The surface covered by the nanobody comprised two helical stretches, where exposed hydrophobic side chains lay among charged ones, and the neighbouring loops. It belonged to a bacterial methylated-DNA-[protein]-cysteine S-methyltransferase DNA binding domain-containing protein, possibly a single domain of it. Nothing was measured experimentally; all structures and effects on binding were model predictions.

Target sequence: MELTVEKKLKIDEIVVSIKWGEITQFGDIAEMVWGKRYCGSVVGKYLFSQRGREDYPWWRVVNRDNHPVASIEALSRLENEGHKMRNGRIVKEK

Starting nanobody: EVQLVESGGGVVQPGGSLRLSCVASRIDFSKSSFAWYRQTPGNQRDWLATIFRSELIFYADSVKGRFTVSRDNAKNTVYLQMNSLRPEDTALYYCRDYSWSYWGQGTLVTVSS

Backbone model:
């Protein structure tokens, strides 16, 4: 799946809107950008390439099982934001 | 648990308007993002619109310009204003909380002449 400049800008707009303590799934972003969820892996690859970007909360995007990008950094950042983790996935608070 | 209750569905003629409501409870509404979907029998749910807690909004191409999503944090309610309705808009309409993927029971919209 090709990422045009227009699609990248849409992904960026969504990602920068994800606030502290919030998460979004790759499939949800793909749905907003392409109308269908299949392109979630394309979103994931793009966000991985953006990890050094300032003020860009790539770590707040997780897969459909609420697992963060496979990265100690992502897990650490999410825990610092108050998320509870079980078996490497974010769990809902009671 | 989070509860989402959709309402405002009904029967309307083509070209008509309806406003759907989704009342959320047991959630920090002001810190949540929501979406509207619709479903016809035998099909997957189609995404229509998303409203983030920042109030950034995205629409599916099929409804852009006709549907408007909004939120009222004081009433814990998300709205979908549907204008210029067409028979193909007939569906069961759902709201969804993004954080935990909770869904409501849906509200039926029928557009028929």
């Amino acid at each position: 799946m090709e990422l045009t400049v227009e699609k990248k800008l849409k992904i960026d707009e969504i990602v920068v809107s994800i606030k502290w303590g919030e998460i979004t799934q790759f499939g949800d972003i793909a749905e907003m950008v392409w109308g269908k969820r299949y392109c979630g892996s394309v979103v994931g690859k793009y966000l991985f390439s953006q990890r050094g970007r300032e003020d860009y909360p790539w770590w707040r995007v997780v897969n459909r099982d609420n697992h963060p990008v496979a990265s100690i950094e992502a897990l650490s950042r999410l825990e610092n934001e108050g998320h509870k983790m079980r078996n490497g996935r974010i769990v809902k608070e009671k | 648990e989070v509860q989402l209750v959709e309402s405002g569905g009904g029967v309307v003629q083509p070209g008509g308007s309806l406003r759907l409501s989704c009342v959320a409870s047991r959630i920090d509404f002001s810190k949540s993002s929501f979406a509207w979907y619709r479903q016809t029998p035998g099909n997957q749910r189609d995404w229509l619109a998303t409203i983030f807690r920042s109030e950034l909004i995205f629409y599916a191409d099929s409804v852009k310009g006709r549907f408007t999503v909004s939120r009222d944090n004081a009433k814990n309610t998300v709205y979908l204003q549907m204008n210029s309705l067409r028979p193909e808009d007939t569906a069961l309409y759902y709201c969804r909380d993004y954080s935990w993927s909770y869904w409501g029971q849906g509200t039926l919209v029928t557009v028929s002449s």

Residues were numbered sequentially along each chain, without an antibody scheme. Every swap was made in the binder, and each mutant was built on and compared with the working design, the best so far.

## Mutant 1

In p.Ser32Tyr/p.Arg53Ser, the CDR1 serine had lacked steady contacts, while the CDR2 arginine had touched target Lys19, hydrogen-bonded to the Trp20 backbone and formed a salt bridge with Glu22. Predicted binding was stronger, and both swaps were kept. Binder Ser53 hydrogen-bonded to target Glu22, which the new tyrosine grazed, and binder Ser33 lost its bond there. A short hydrogen-bond donor may have suited this carboxylate, although neither swap was tested alone.

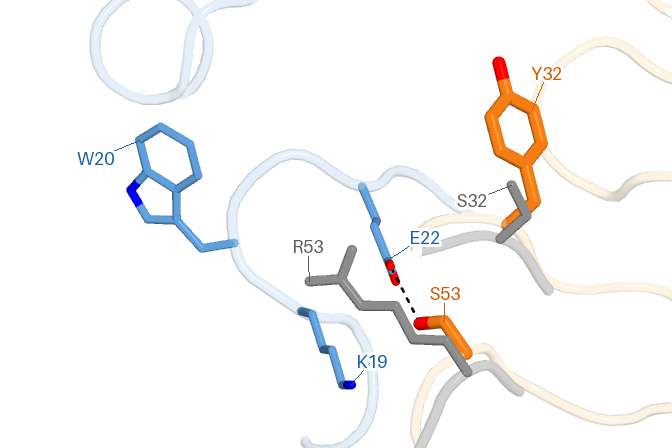
Swaps p.Ser32Tyr/p.Arg53Ser beside target Lys19, Trp20 and Glu22, with old side chains gray, new ones orange and target residues blue. The close-ups each come from a single predicted structure, whose polar contacts are dashed; the text counts only contacts that most of the models share.

## Mutant 2

The swap p.Lys31Arg replaced a CDR1 lysine that had only brushed target Glu22. It was predicted to be neutral and was not adopted. Arginine skimmed target Trp20, Gly21 and Glu22, probably too lightly to matter.

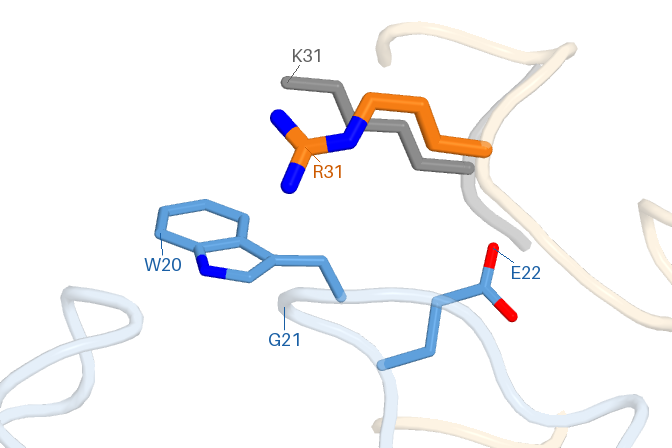
Swap p.Lys31Arg near target Trp20, Gly21 and Glu22.

## Mutant 3

In CDR2, p.Ile57Lys/p.Phe58Val replaced an isoleucine without stable contacts and a phenylalanine lying against target Lys10, Ile14 and Met32. Predicted affinity increased greatly, and the pair entered the working design. Valine retained only target Met32, lysine found no steady partner, and binder Leu56 gained target Ile14. Removing the ring may have let CDR2 settle against the helix, though the lysine could have contributed indirectly.

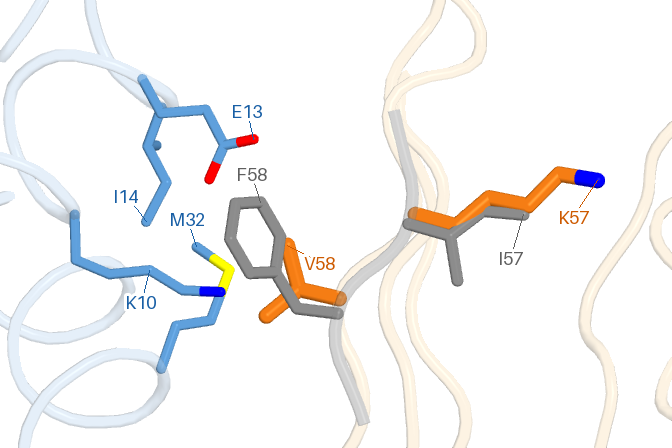
Swaps p.Ile57Lys/p.Phe58Val with target Lys10, Glu13, Ile14 and Met32.

## Mutant 4

The CDR3 arginine removed by p.Arg96Tyr had formed a salt bridge with target Asp28, close to the like-charged Arg37. The predicted effect was strongly negative. Tyrosine made no lasting contact, binder Ser99 shifted its backbone bond from target Asn66 to Lys92, and binder Trp100 lost target Ile90 and Val91. The salt bridge probably positioned the whole loop.

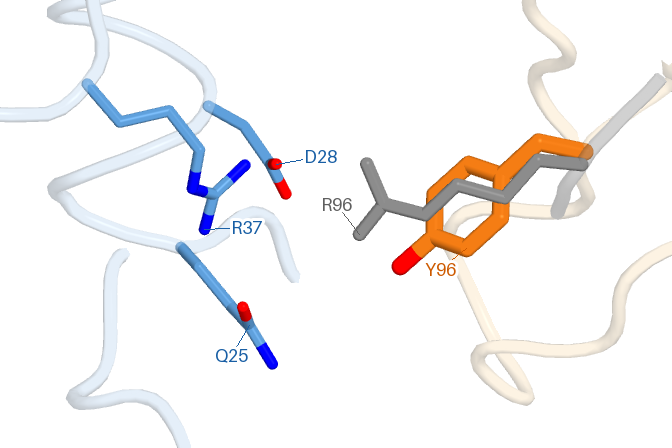
Swap p.Arg96Tyr with target Gln25, Asp28 and Arg37.

## Mutant 5

Before p.Ser33Pro/p.Thr50Ile/p.Ser53Leu, the serines had respectively grazed and hydrogen-bonded to target Glu22, and the CDR2 threonine had rested on target Met32. Predicted binding was far weaker, and the binder could not be placed reliably. Losing hydroxyls beside a carboxylate was one possible cause.

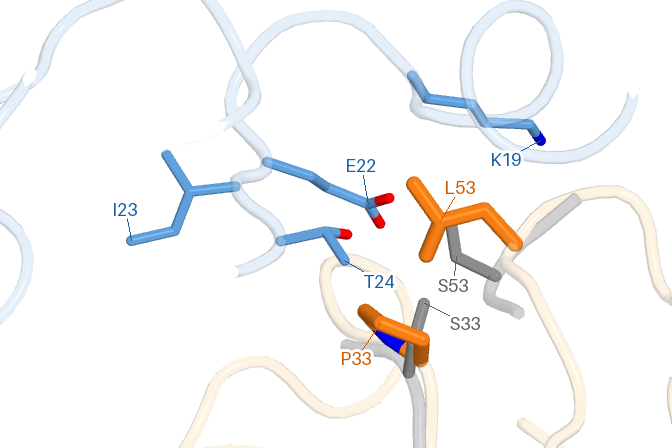
Swaps p.Ser33Pro/p.Ser53Leu, overlaid on the earlier pose, with target Lys19, Glu22, Ile23 and Thr24.

## Mutant 6

With p.Trp100Phe, a smaller ring replaced the CDR3 tryptophan covering target Ile90, Val91 and Lys92. Predicted affinity was essentially unchanged, and tryptophan stayed. Phenylalanine covered the same residues, suggesting that one aromatic ring sufficed.

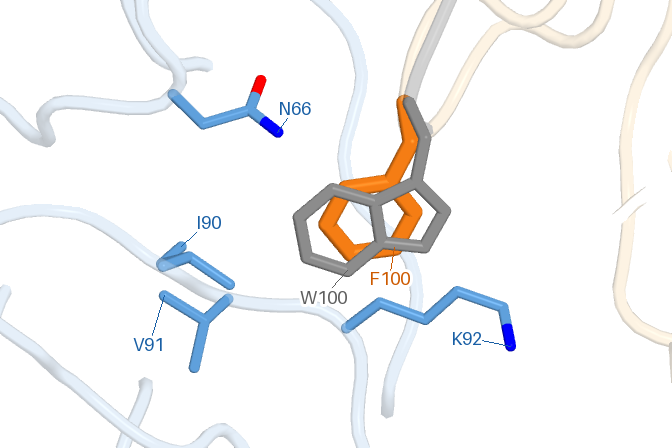
Swap p.Trp100Phe with target Asn66, Ile90, Val91 and Lys92.

## Mutant 7

Both CDR2 residues changed in p.Thr50Met/p.Val58Tyr had leaned on target Met32. The pair was predicted to be highly deleterious. No dependable pose emerged, so crowding of the methionine by two larger side chains remained a conjecture.

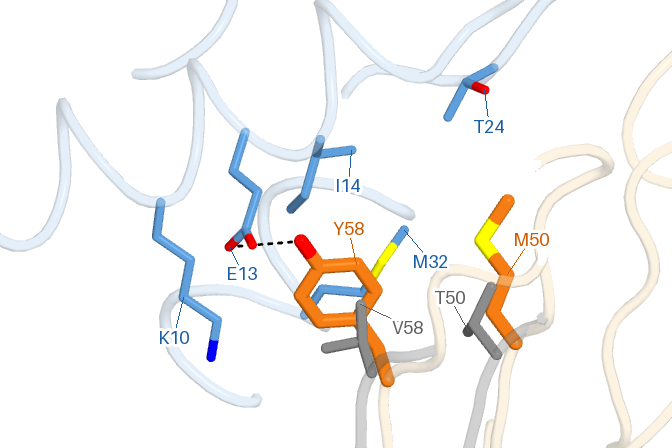
Swaps p.Thr50Met/p.Val58Tyr with target Lys10, Ile14 and Met32.

## Mutant 8

The swaps p.Ser53His/p.Trp100Gln/p.Tyr102Gln replaced the serine bonded to target Glu22, the tryptophan on target Ile90 to Lys92, and a CDR3 tyrosine hydrogen-bonded to that lysine. Predicted affinity decreased sharply. The complex was too uncertain to interpret, although glutamines would be expected to cover a nonpolar patch less well than rings.

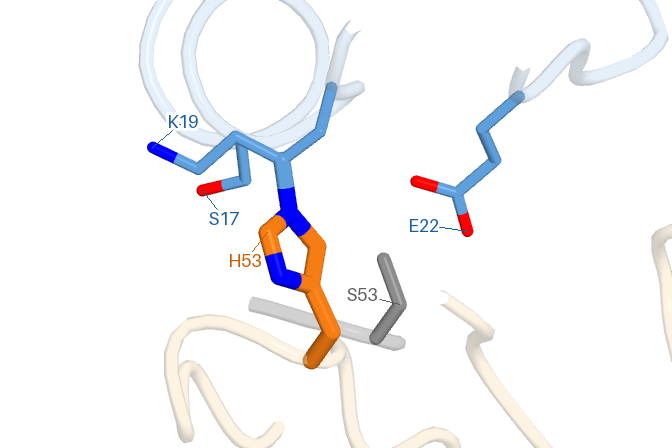
Swap p.Ser53His with target Ser17, Lys19 and Glu22.

## Mutant 9

In p.Leu56Asn/p.Trp100Lys, the CDR2 leucine had lain along target Glu13, Ile14 and Ser17, and the tryptophan across target Ile90 to Lys92. Predicted binding became much weaker. Asparagine hydrogen-bonded to target Ser17 and lysine formed a salt bridge with target Glu93, while CDR3 lost bonds to target Asn66 and Lys92. Exposed polar contacts apparently could not replace hydrophobic packing.

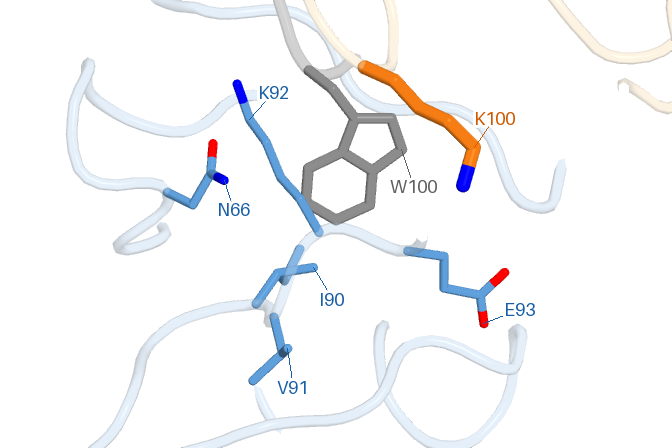
Swap p.Trp100Lys with target Asn66 and Ile90 to Glu93.

## Mutant 10

The residues replaced in p.Ser33Thr/p.Val58Ile/p.Trp100Met had respectively brushed target Glu22, touched Met32 and covered Ile90 to Lys92. The predicted effect was negative. Threonine had no steady partner, isoleucine added target Lys10, and methionine merely grazed target Lys94. CDR3 again lost its bonds to target Asn66 and Lys92, perhaps for want of a supporting ring.

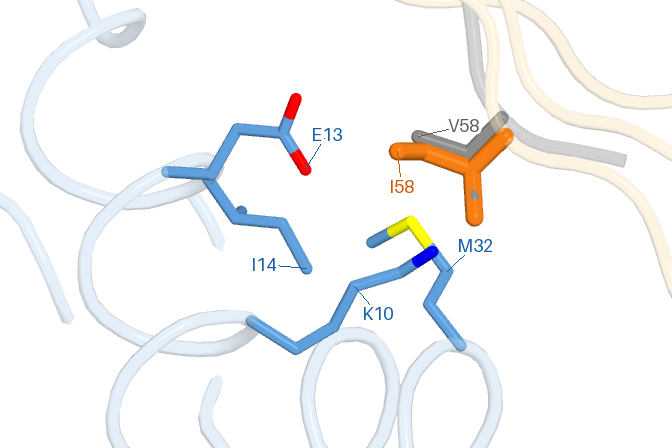
Swap p.Val58Ile with target Lys10, Glu13, Ile14 and Met32.

## Mutant 11

In CDR2, p.Thr50Gln/p.Ser53Tyr enlarged the threonine on target Met32 and the serine bonded to target Glu22. A large decrease in predicted affinity followed. No trustworthy placement was found; one or both sites may have lacked room.

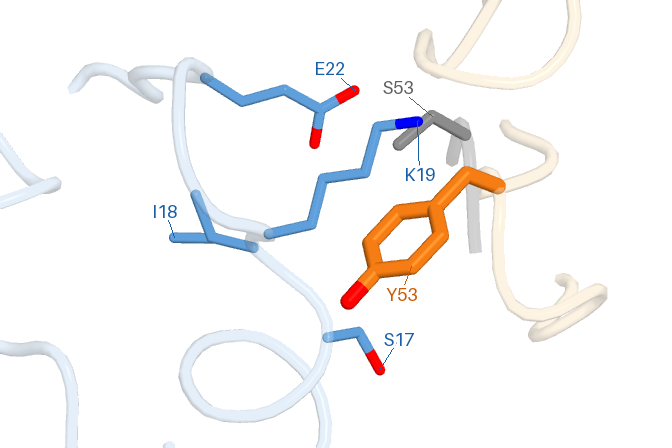
Swap p.Ser53Tyr with target Ser17, Ile18, Lys19 and Glu22.

## Mutant 12

Two CDR3 tyrosines were replaced in p.Tyr98Phe/p.Tyr102Lys, the first lying against target Asp28 and Met32, the second bonded to target Lys92. Predicted binding was far weaker. Phenylalanine kept its predecessor's contacts and added target Thr24, but lysine made none steadily, and binder Ser99 lost its bond to target Asn66. A positive charge near target Lys92 may have unsettled the loop.

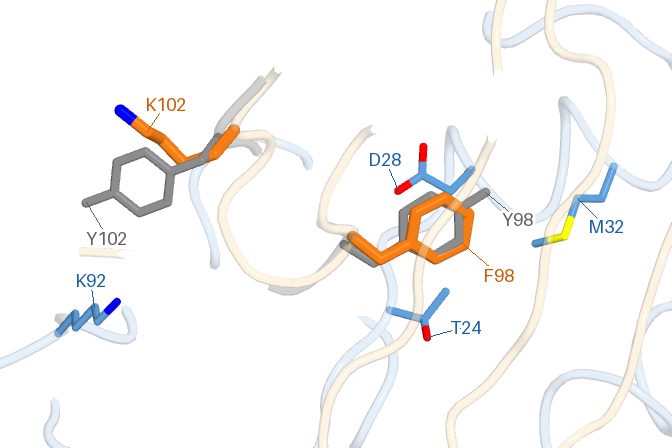
Swaps p.Tyr98Phe/p.Tyr102Lys with target Thr24, Asp28, Met32 and Lys92.

## Mutant 13

The swap p.Ser54Ala removed the hydroxyl from a CDR2 residue touching target Ser17. It was predicted to be beneficial and joined the working design. Alanine contacted both target Ser17 and Lys19, its methyl group plausibly suiting the aliphatic part of the lysine.

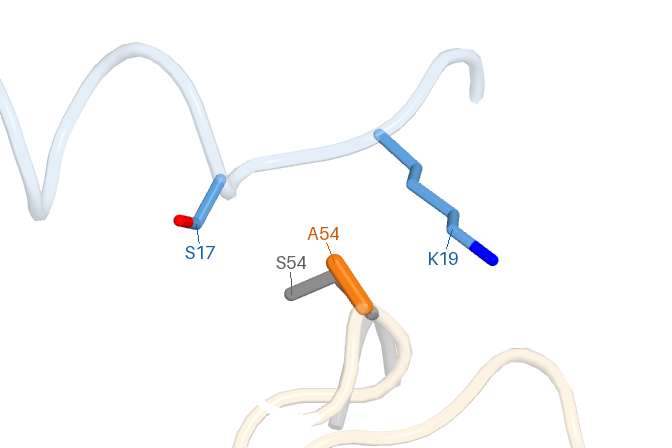
Swap p.Ser54Ala with target Ser17 and Lys19.

## Mutant 14

In p.Lys31Arg/p.Tyr98Leu/p.Trp100Phe, the old residues had respectively grazed target Glu22, contacted Asp28 and Met32, and covered Ile90 to Lys92. Predicted affinity increased, and all three swaps were carried forward. Arginine skimmed target Trp20 to Glu22, leucine scarcely reached target Asp28, phenylalanine preserved the tryptophan's contacts, and binder Val2 gained target Lys92. The other two swaps had been neutral alone in earlier designs, which pointed to the leucine or the combination, though the contacts offered no clear explanation.

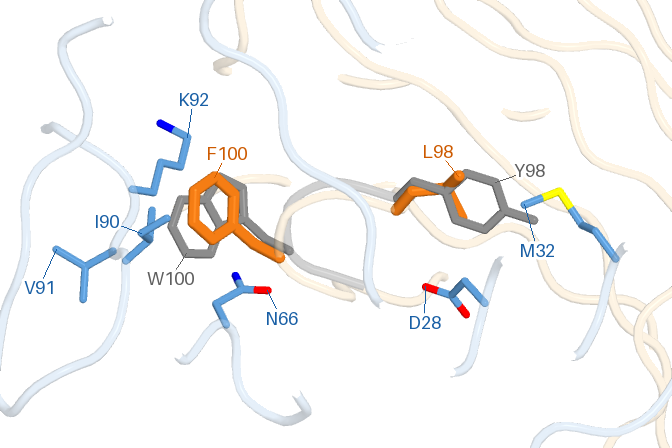
Swaps p.Tyr98Leu/p.Trp100Phe with target Asp28, Met32, Asn66 and Ile90 to Lys92.

## Mutant 15

The valine replaced in p.Val58Tyr by now touched target Lys10 and Met32. The predicted effect was strongly negative. Tyrosine added target Ile14 and a hydrogen bond to Glu13, but binder Ala54 and Leu56 both lost target Ser17, and the leucine also lost Ile14. The ring seemed to gain contacts by displacing its neighbours.

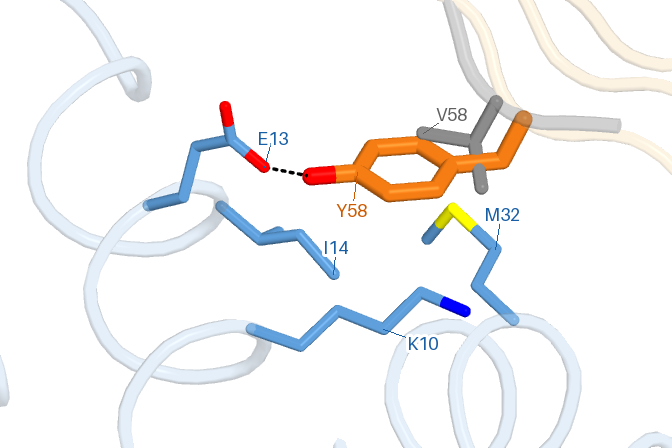
Swap p.Val58Tyr with target Lys10, Glu13, Ile14 and Met32.

## Mutant 16

The swap p.Leu98Val shortened a CDR3 residue in marginal contact with target Asp28. Predicted binding was weaker. Valine brushed target Ile23, Thr24 and Asp28; binder Ser33 and Ser99 gained bonds to target Glu22 and the Ile23 backbone, respectively; and binder Phe52 reached target Ser17. These gains did not explain the result.

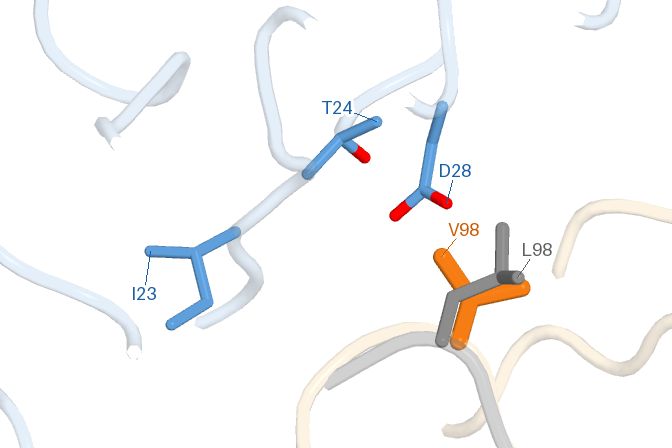
Swap p.Leu98Val with target Ile23, Thr24 and Asp28.

## Mutant 17

In p.Leu56Tyr/p.Leu98Tyr, one leucine had rested on target Glu13, Ile14 and Ser17, and the other had grazed Asp28. Predicted affinity decreased greatly. Binder Tyr56 kept those contacts and hydrogen-bonded to target Glu13, while binder Tyr98 lay on target Asp28 and Met32. Target Ser17 exchanged binder Ala54 for Phe52, and target Lys92 lost binder Val2, suggesting that the added bulk shifted the fit.

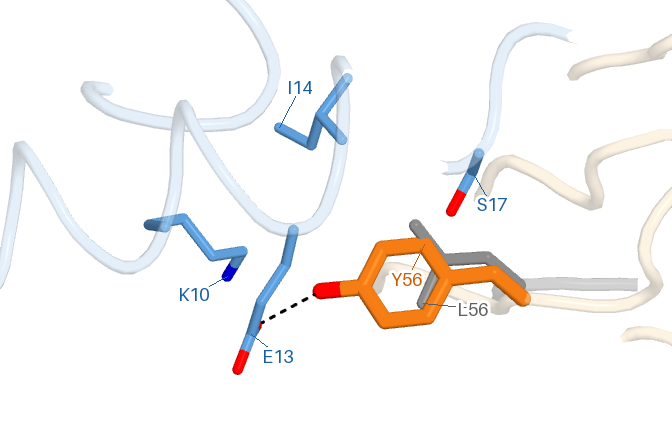
Swap p.Leu56Tyr with target Lys10, Glu13, Ile14 and Ser17.

## Mutant 18

Before p.Ser33Asp/p.Thr50Ser/p.Tyr102Val, the threonine had contacted target Met32, while the serine and tyrosine had lightly touched target Glu22 and Lys92, respectively. The set was predicted to be severely deleterious. Aspartate placed a negative charge beside target Glu22, the new serine hardly reached Met32, and valine had no steady partner. Binder Ser99 bonded to the backbone of target Ile23 instead of to Asn66, and packing on target Val91 and Lys92 diminished. Repulsion and looser packing may both have contributed.

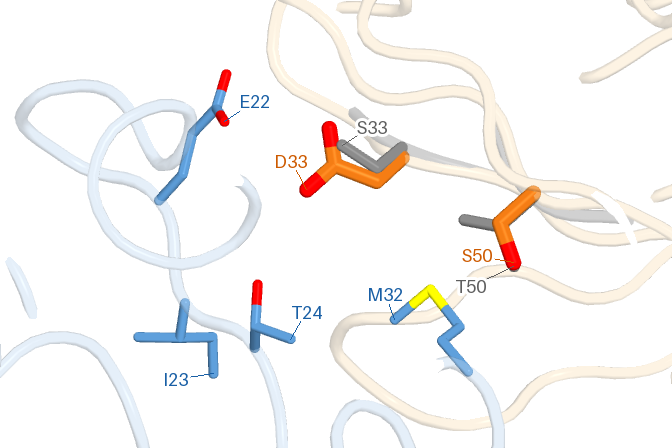
Swaps p.Ser33Asp/p.Thr50Ser with target Glu22, Ile23, Thr24 and Met32.

## Mutant 19

The swaps p.Leu56Ile/p.Arg96Met replaced the leucine on target Glu13, Ile14 and Ser17 and the arginine paired with target Asp28. Predicted binding was much weaker. Isoleucine retained only target Ser17, and methionine merely brushed Asp28. Hydrogen bonds appeared at target Glu22 and Lys92, but the one to Asn66 disappeared. Losing the salt bridge probably contributed, as in mutant 4.

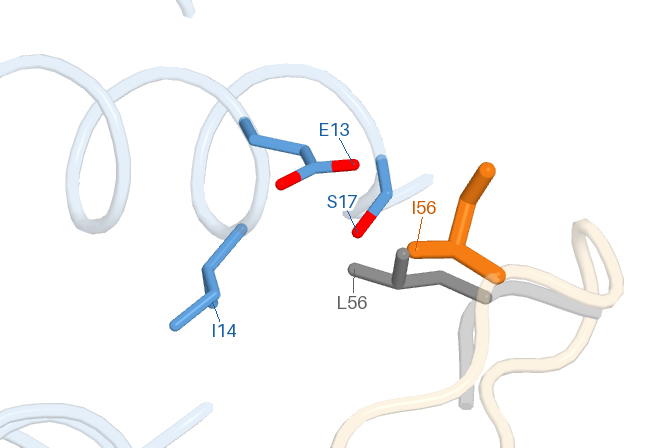
Swap p.Leu56Ile with target Glu13, Ile14 and Ser17.

## The final design and the target's preferences

Mutant 14 was the best overall, with far stronger predicted binding than the starting nanobody and a confidently modelled interface. It carried p.Lys31Arg/p.Ser32Tyr/p.Arg53Ser/p.Ser54Ala/p.Ile57Lys/p.Phe58Val/p.Tyr98Leu/p.Trp100Phe.

Final sequence: EVQLVESGGGVVQPGGSLRLSCVASRIDFSRYSFAWYRQTPGNQRDWLATIFSAELKVYADSVKGRFTVSRDNAKNTVYLQMNSLRPEDTALYYCRDLSFSYWGQGTLVTVSS

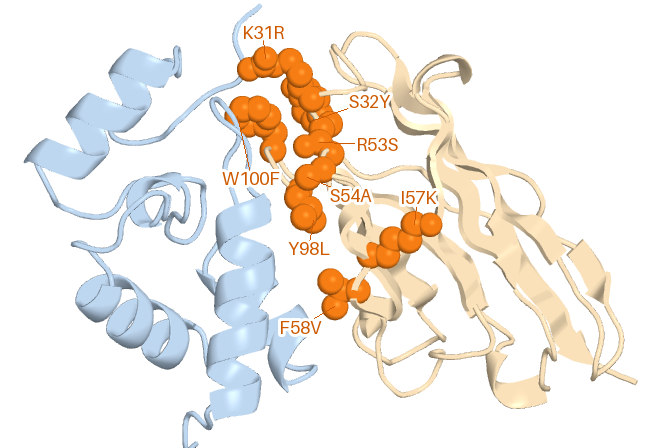
The final complex, with the target pale blue, the binder pale orange and side chains differing from the start as orange spheres.

The predictions favored close hydrophobic cover of target Ile14 and Met32, supplied by binder Trp47, Thr50, Phe52, Leu56 and Val58, with framework Tyr37 hydrogen-bonded to target Glu31. Small binder residues suited the neighbouring surface: Ser53 beside target Glu22, and Ala54 against target Ser17. In CDR3, the predictions favored Arg96 opposite target Asp28, the Ser99 backbone bonded to target Asn66, leucine over valine at position 98, and an aromatic ring at position 100 across target Ile90 to Lys92.

Tyrosine at binder position 58 or 96 was clearly disfavored. Combined swaps argued less directly against enlarging binder positions 50 and 53, replacing Leu56 or Tyr102, removing the ring at 100, or placing an acid near target Glu22. Extra contacts alone did not ensure stronger predicted binding, particularly when they came at the expense of existing packing.